The binder, a nanobody, covers a patch of helix, strand and loop on the UPF0248 protein AYL30_005480 from Candidatus Bathyarchaeota, where a tryptophan and several aliphatic side chains lie among charged and polar residues. All structures and effects described here are predictions from a structural model, plausible but untested by experiment.

Target sequence: MPKKPRSREIIEQILWDKRFKAEDYILSYVHRGAVGERRNIPLNRILNVKHSWISFIDEEGVESRIPLHRVVEIRNVKTGRRVWAKASA

Starting nanobody sequence: QVQLQESGGGSVQAGGSLTLSCAASGYSIENSATGWFRQAPGKENEGVAAIGFDEDDITYADSVKGRFTISRDNAKDTVYLRMNSLKPEDTAIYYCASRYLNPEVFVPTKYWGQGTQVTVSS

Predicted starting complex, target first:
């Protein structure tokens, strides 16, 4: 059976592969705090991709980190297609 | 205006070495992440090596580990791919790509070069 790619592999494909426009993709992650709270970032704001975390940069140049284990979904916002989702929580 | 120019491609016998250059103009390479990709005839585009915004953030494809070295020279705005122990399977068009962080907008922009041919004969 083909193995499910890790979220990091999908993120890197979208960031580097010229067939993908990173501004068309959104990443959803669980923000600590309230139950069920998710935050979204556009993939074109991702800056660093490391083994266990990613960072993104806001409109004022402030970098924040997201642990990769908190990523729950990556979605194309123009088609609605989920290109990656975490297995059942 | 941002441009990427690859150079250093050519023909070499198996076991030989080549160094590819990716020269950036219109921006500082220091504010970018840069990668090398290749496409052999009839095959999909494949990532070869990348150097991140932090130049200690280096990745290699398994097929080239130990043979290829990526480096960045911020003073020359150039990223290099030193390729040693070349094999016929390394024959491809090699492309550099850059994710440049424009300081005015804080959103990385993706740029691609036009490619340089590497041919390794047995």

Numbering runs sequentially along each chain and follows no antibody scheme. At the start, binder residues A33, F37, A97 and R99 surround target W16, while F53, L101 and P108 lie against target L47. Binder K110 hydrogen-bonds to the target backbone at I14, L15, D17 and F20. Every mutation is made in the binder, on the reference, which is the best design so far and initially the starting sequence.

The first design carries F53L, in CDR2, where the phenylalanine rests on target L47. It is a poorer predicted binder. No reliable pose emerges, so any reason is an inference: the flat ring may cover L47 better than a smaller, branched side chain does.

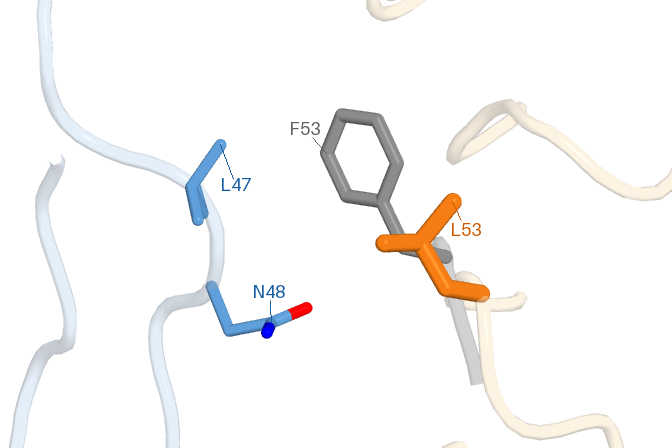
F53L beside target L47 and N48, with the old side chain in gray, the new one in orange and target residues in blue. Each close-up shows one of several predicted models, with close polar atoms joined by dashes; a bond that most other predictions lack is treated as absent in the text.

F106G removes a CDR3 ring that lies across target I57, E59, E60 and G61. The modelled interface improves, and this design becomes the reference. Glycine only grazes I57, so the contacts do not explain the gain. Perhaps the loop settles more easily, or a wholly nonpolar ring is a mediocre partner for this acidic stretch.

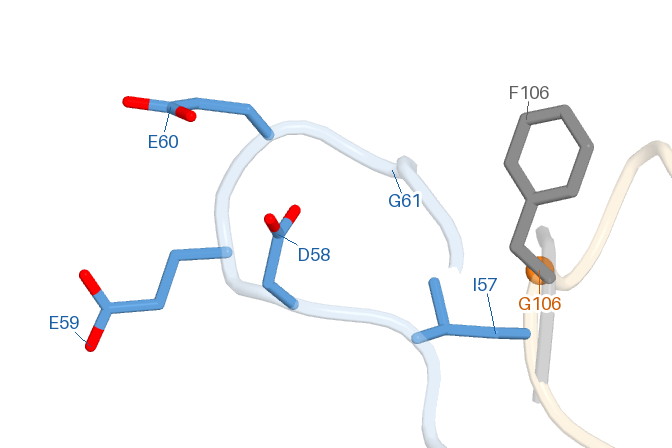
F106G with the target segment from I57 to G61.

A97M and S98V change the base of CDR3, where A97 contacts target W16 and S98 only brushes it. The prediction is about level with the reference, and neither mutation is kept. M97 still meets W16, while V98 has no consistent partner. Elsewhere, binder A50 reaches W16, D54 forms a salt bridge with target K50 and P108 meets target R45, but V107 leaves target N44. The added contacts bring no evident net benefit.

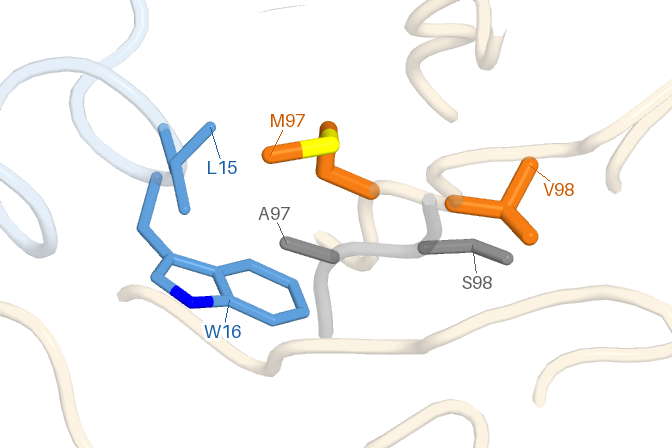
A97M and S98V near target L15 and W16.

L101R puts a charged side chain in CDR3, replacing a leucine that touches target I57 in the reference. Predicted binding hardly moves, so leucine stays. The arginine lies against both L47 and I57 of the target, and its aliphatic stem probably does the leucine's job.

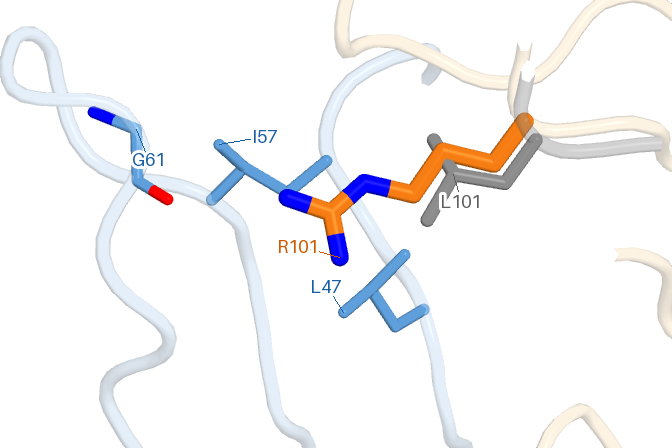
L101R with target L47, I57 and G61.

L101P exchanges the same leucine, with its contact to target I57, for proline. This design comes out far behind in the prediction and cannot be placed with confidence. Proline restricts the backbone and lacks an amide hydrogen, which may distort CDR3.

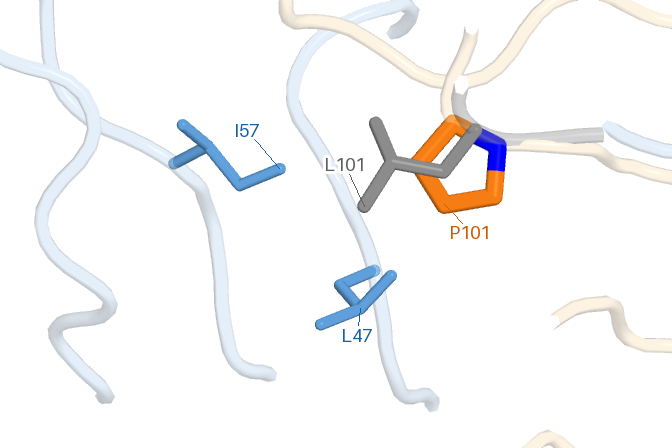
L101P next to target L47 and I57.

F53N trades the ring on target L47 for a small polar amide. The modelled interface deteriorates, leaving no dependable pose, and F53 is retained. With both leucine and asparagine falling short, the position seems to favor a broad aromatic surface.

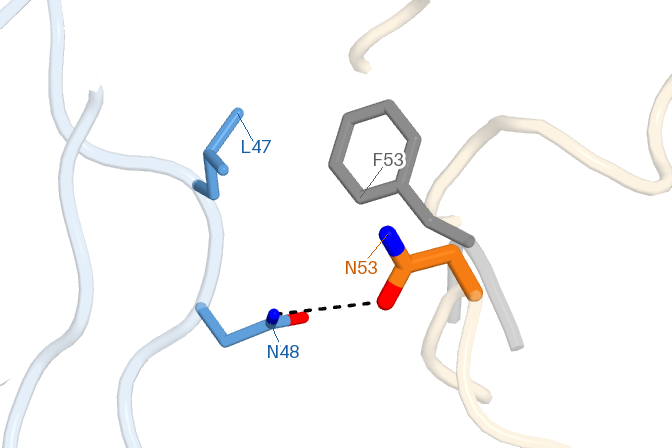
F53N beside target L47 and N48.

With L101Y, an aromatic residue replaces the leucine that touches target I57. The result is roughly a tie, and the reference stands. Tyrosine spans target L47 and I57 as arginine does, suggesting that quite different side chains can supply the nonpolar surface here.

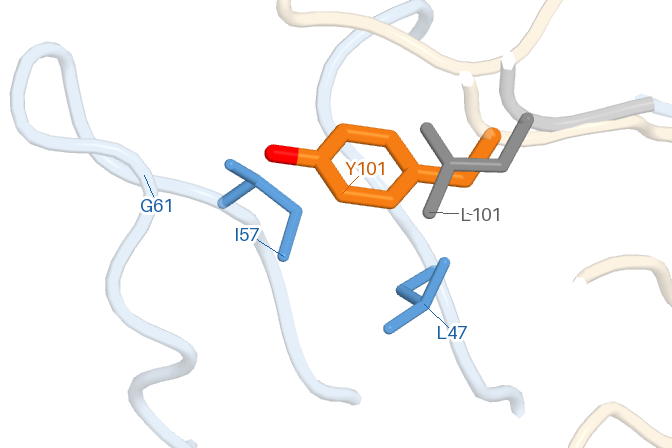
L101Y with target L47, I57 and G61.

R99Q alters a CDR3 arginine that lies along target L15 and W16 and hydrogen-bonds to the backbone of target I46 and L47. The design is a far poorer predicted binder, with no trustworthy pose. Glutamine is shorter and neutral, and probably cannot bridge those two parts of the target.

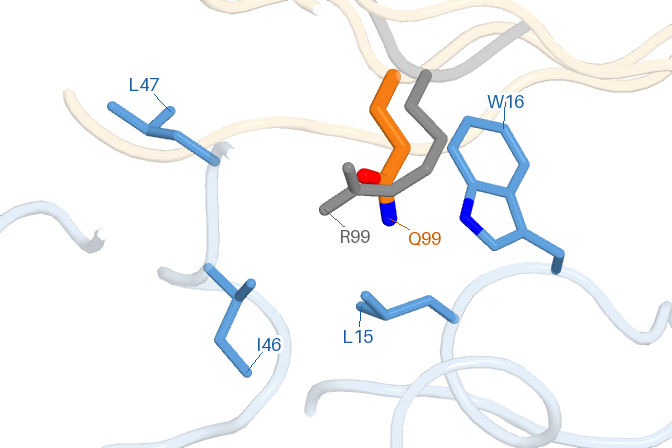
R99Q among target L15, W16, I46 and L47.

The next design pairs R99L with G106L. The arginine links target L15 and W16 to the I46 and L47 backbone, while the glycine skims target I57. The modelled interface deteriorates sharply, and the binder's placement becomes uncertain. A leucine side chain cannot make the arginine's hydrogen bonds, a likely cause, although G106L may contribute.

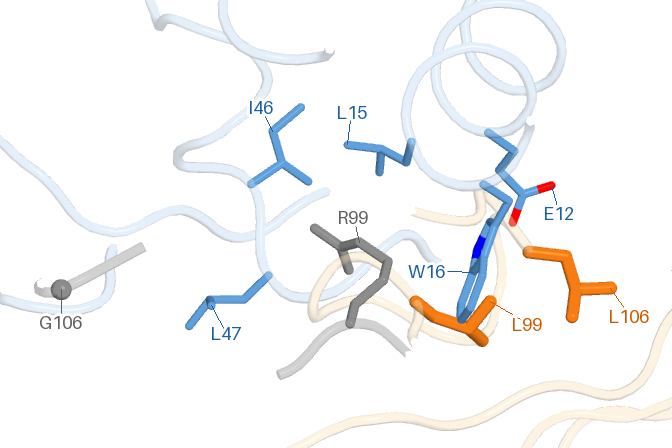
R99L and G106L, laid onto the earlier design's pose, with target E12, L15, W16, I46 and L47.

T34I, at a CDR1 residue in marginal contact with target W16, comes with R99K, at the arginine bonded to the target backbone. The pair lands far behind in the prediction and yields no reliable pose. Lysine preserves the charge, so the reach and multiple donors of the guanidinium group may be what matters, but the effect of T34I cannot be separated.

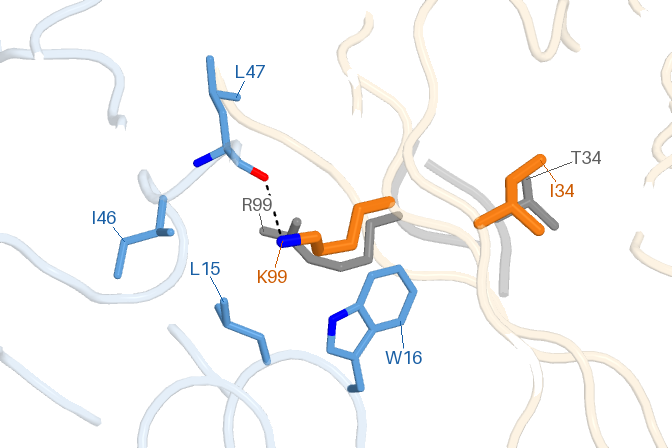
R99K and T34I with target L15, W16, I46 and L47.

G35A adds a methyl group to a CDR1 glycine that scarcely reaches target W16, and P108V replaces a CDR3 proline resting on target L47. This is a far better predicted binder and becomes the reference. A35 now sits against W16, and V108 makes a backbone-to-backbone hydrogen bond with target N44. Binder V105 and G106 gain backbone hydrogen bonds to target R45, and L101 regains target L47. Valine has the amide hydrogen that proline lacks, which plausibly lets CDR3 align with the target loop, though this design alone cannot divide the credit between the mutations.

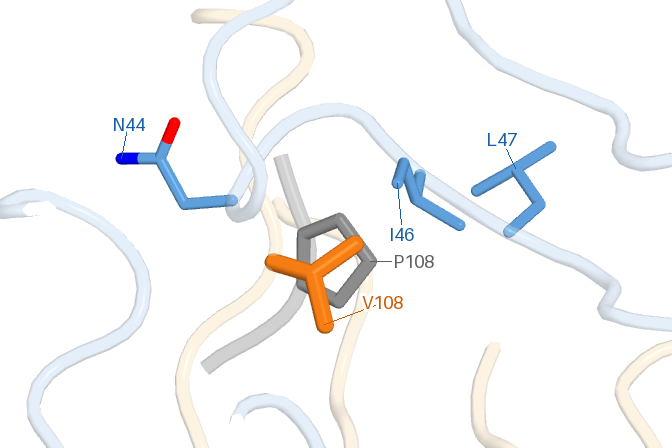
P108V beside target N44, I46 and L47.

V105M lengthens a CDR3 residue that has a backbone hydrogen bond to target R45. The modelled interface is neither better nor worse to any clear degree, and valine stays. M105 makes only glancing contact with R45, which suggests that this particular bond contributes little.

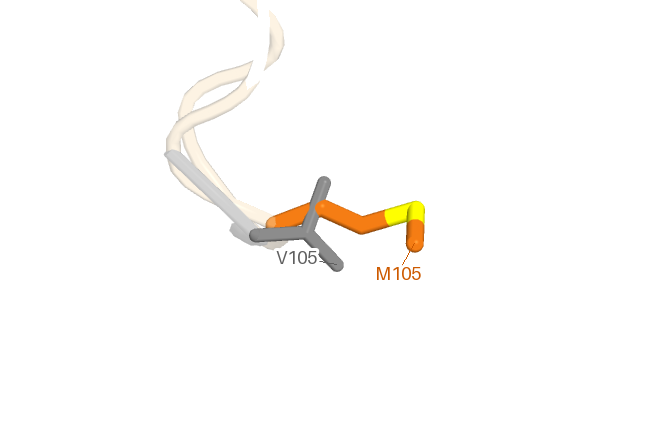
V105M, with no target residue near enough to be drawn.

G106H and V107L change neighbors in CDR3: the glycine has a backbone hydrogen bond to target R45, and the valine leans on target N44. The design comes out ahead in the prediction, and both mutations enter the reference. H106 keeps the bond and covers target I57, E59, E60 and G61, while L107 lies against R45. Binder L101 picks up I57 and V108 settles against N44, as V105 loses its bond to R45. A polar ring may suit the acidic loop, and leucine may fit the stem of R45; either could account for the gain.

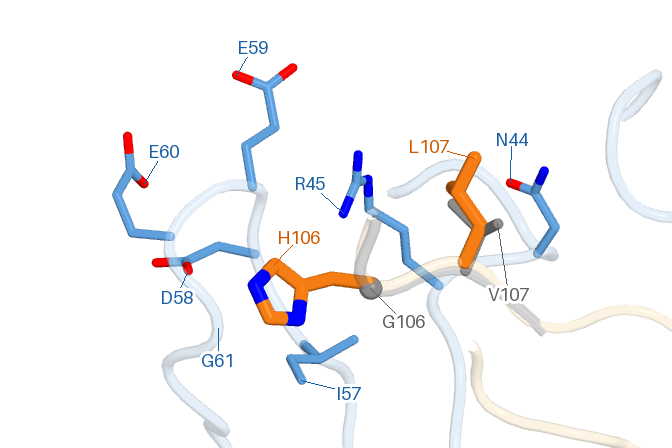
G106H and V107L with target N44, R45 and I57 through G61.

A33P replaces a CDR1 alanine touching target W16, while R99N shortens the arginine that spans target L15, W16, I46 and L47. Predicted binding is much poorer, and no pose is convincing. Asparagine is probably too short to preserve the arginine's hydrogen bonds, and proline may also disturb CDR1.

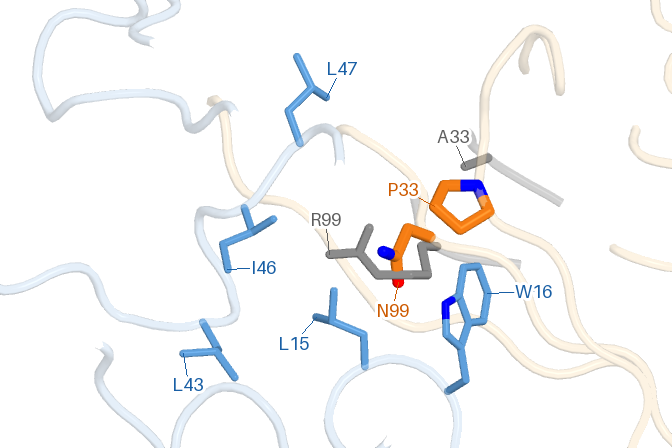
R99N and A33P with target L15, W16, L43, I46 and L47.

A33L, made alone, enlarges that alanine beside target W16. It finishes about even in the prediction and is not carried forward. Leucine contacts the same tryptophan, so there appears to be room for extra bulk but little reward for it.

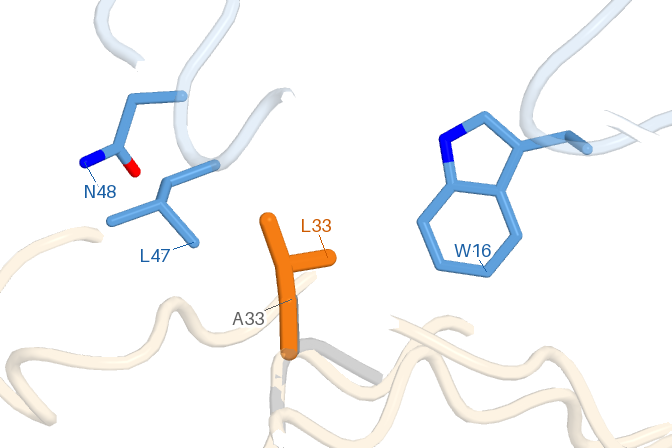
A33L near target W16, L47 and N48.

R99Y puts a ring in place of the arginine bonded to target I46 and L47, and V108P restores proline where valine touches and hydrogen-bonds to target N44. The modelled interface deteriorates greatly, with no secure pose. Both mutations could be responsible, since one removes the guanidinium group and the other a backbone donor.

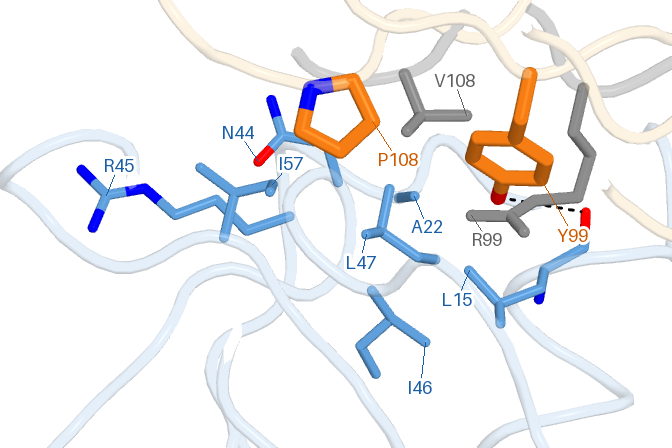
R99Y and V108P with target L15, A22, N44 through L47, and I57.

V105S makes a small polar residue of a valine that now only grazes target R45. The prediction is essentially unchanged, as is the reference. Serine recovers the backbone hydrogen bond to R45, again suggesting that neither this bond nor this side chain is decisive.

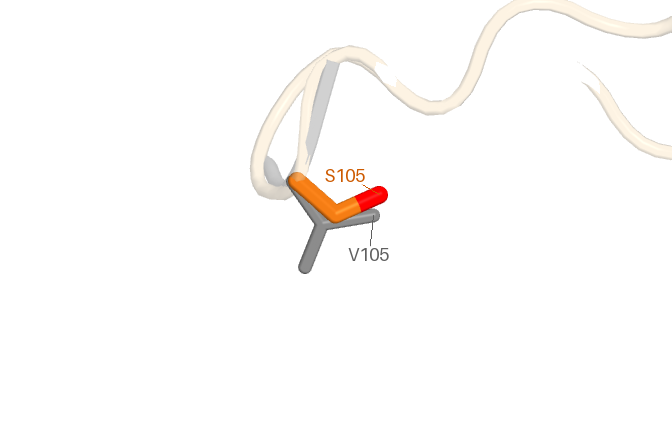
V105S, with no target residue within drawing range.

A35G removes the methyl group against target W16, and H106Y swaps the ring that covers target I57 and E59 through G61. The design draws level in the prediction and is not adopted. G35 hardly reaches W16, while Y106 keeps the histidine's contacts, including the backbone bond to target R45. Unless the two effects cancel, the methyl matters little, which points tentatively to P108V as the main source of the earlier large gain.

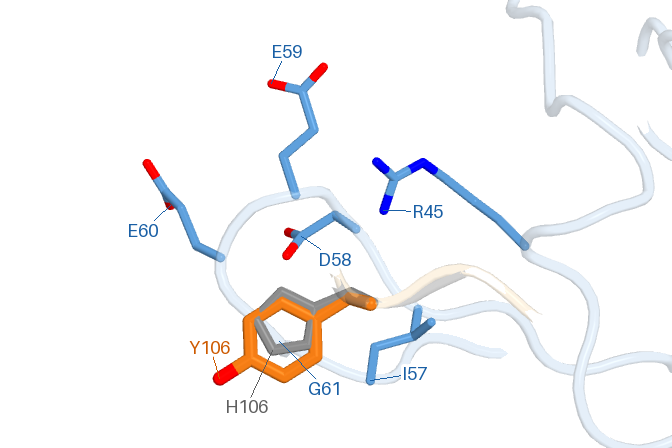
H106Y with target R45 and I57 through G61.

The best design overall is the reference established by G106H and V107L. It differs from the start by G35A, F106H, V107L and P108V, and is a far better predicted binder, with a confidently modelled interface.

Final sequence: QVQLQESGGGSVQAGGSLTLSCAASGYSIENSATAWFRQAPGKENEGVAAIGFDEDDITYADSVKGRFTISRDNAKDTVYLRMNSLKPEDTAIYYCASRYLNPEVHLVTKYWGQGTQVTVSS

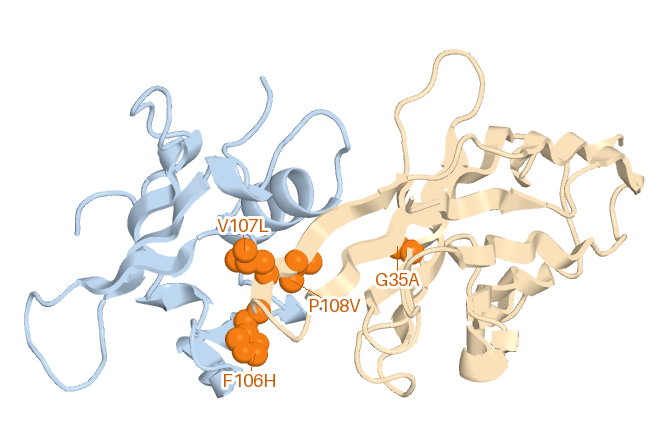
The whole final complex, with the target in pale blue, the binder in pale orange and the side chains that differ from the start as orange spheres.

Against this target, the predictions favor a binder that encloses W16, covers L47 and I57, and hydrogen-bonds to the nearby backbone. Arginine at binder position 99 appears central: every design that replaces it falls far behind, although only R99Q tests it alone. Position 53 favors phenylalanine over leucine or asparagine. Position 108 seems to want a residue with a free backbone amide, such as valine, to pair with target N44. Next to it, the favored combination is leucine at 107, against target R45, and a polar ring at 106, histidine or probably tyrosine, over the acidic loop. Binder F37, K110 and W112 contact the W16 region, and D57 forms a salt bridge with target K50, but their importance is untested.

There is latitude at binder positions 33, 97 and 105, where larger side chains bring no predicted gain, and at 101, which accepts leucine, arginine or tyrosine. The predictions argue against replacing R99, giving up the ring at 53, and placing proline at 101 or, probably, at 108.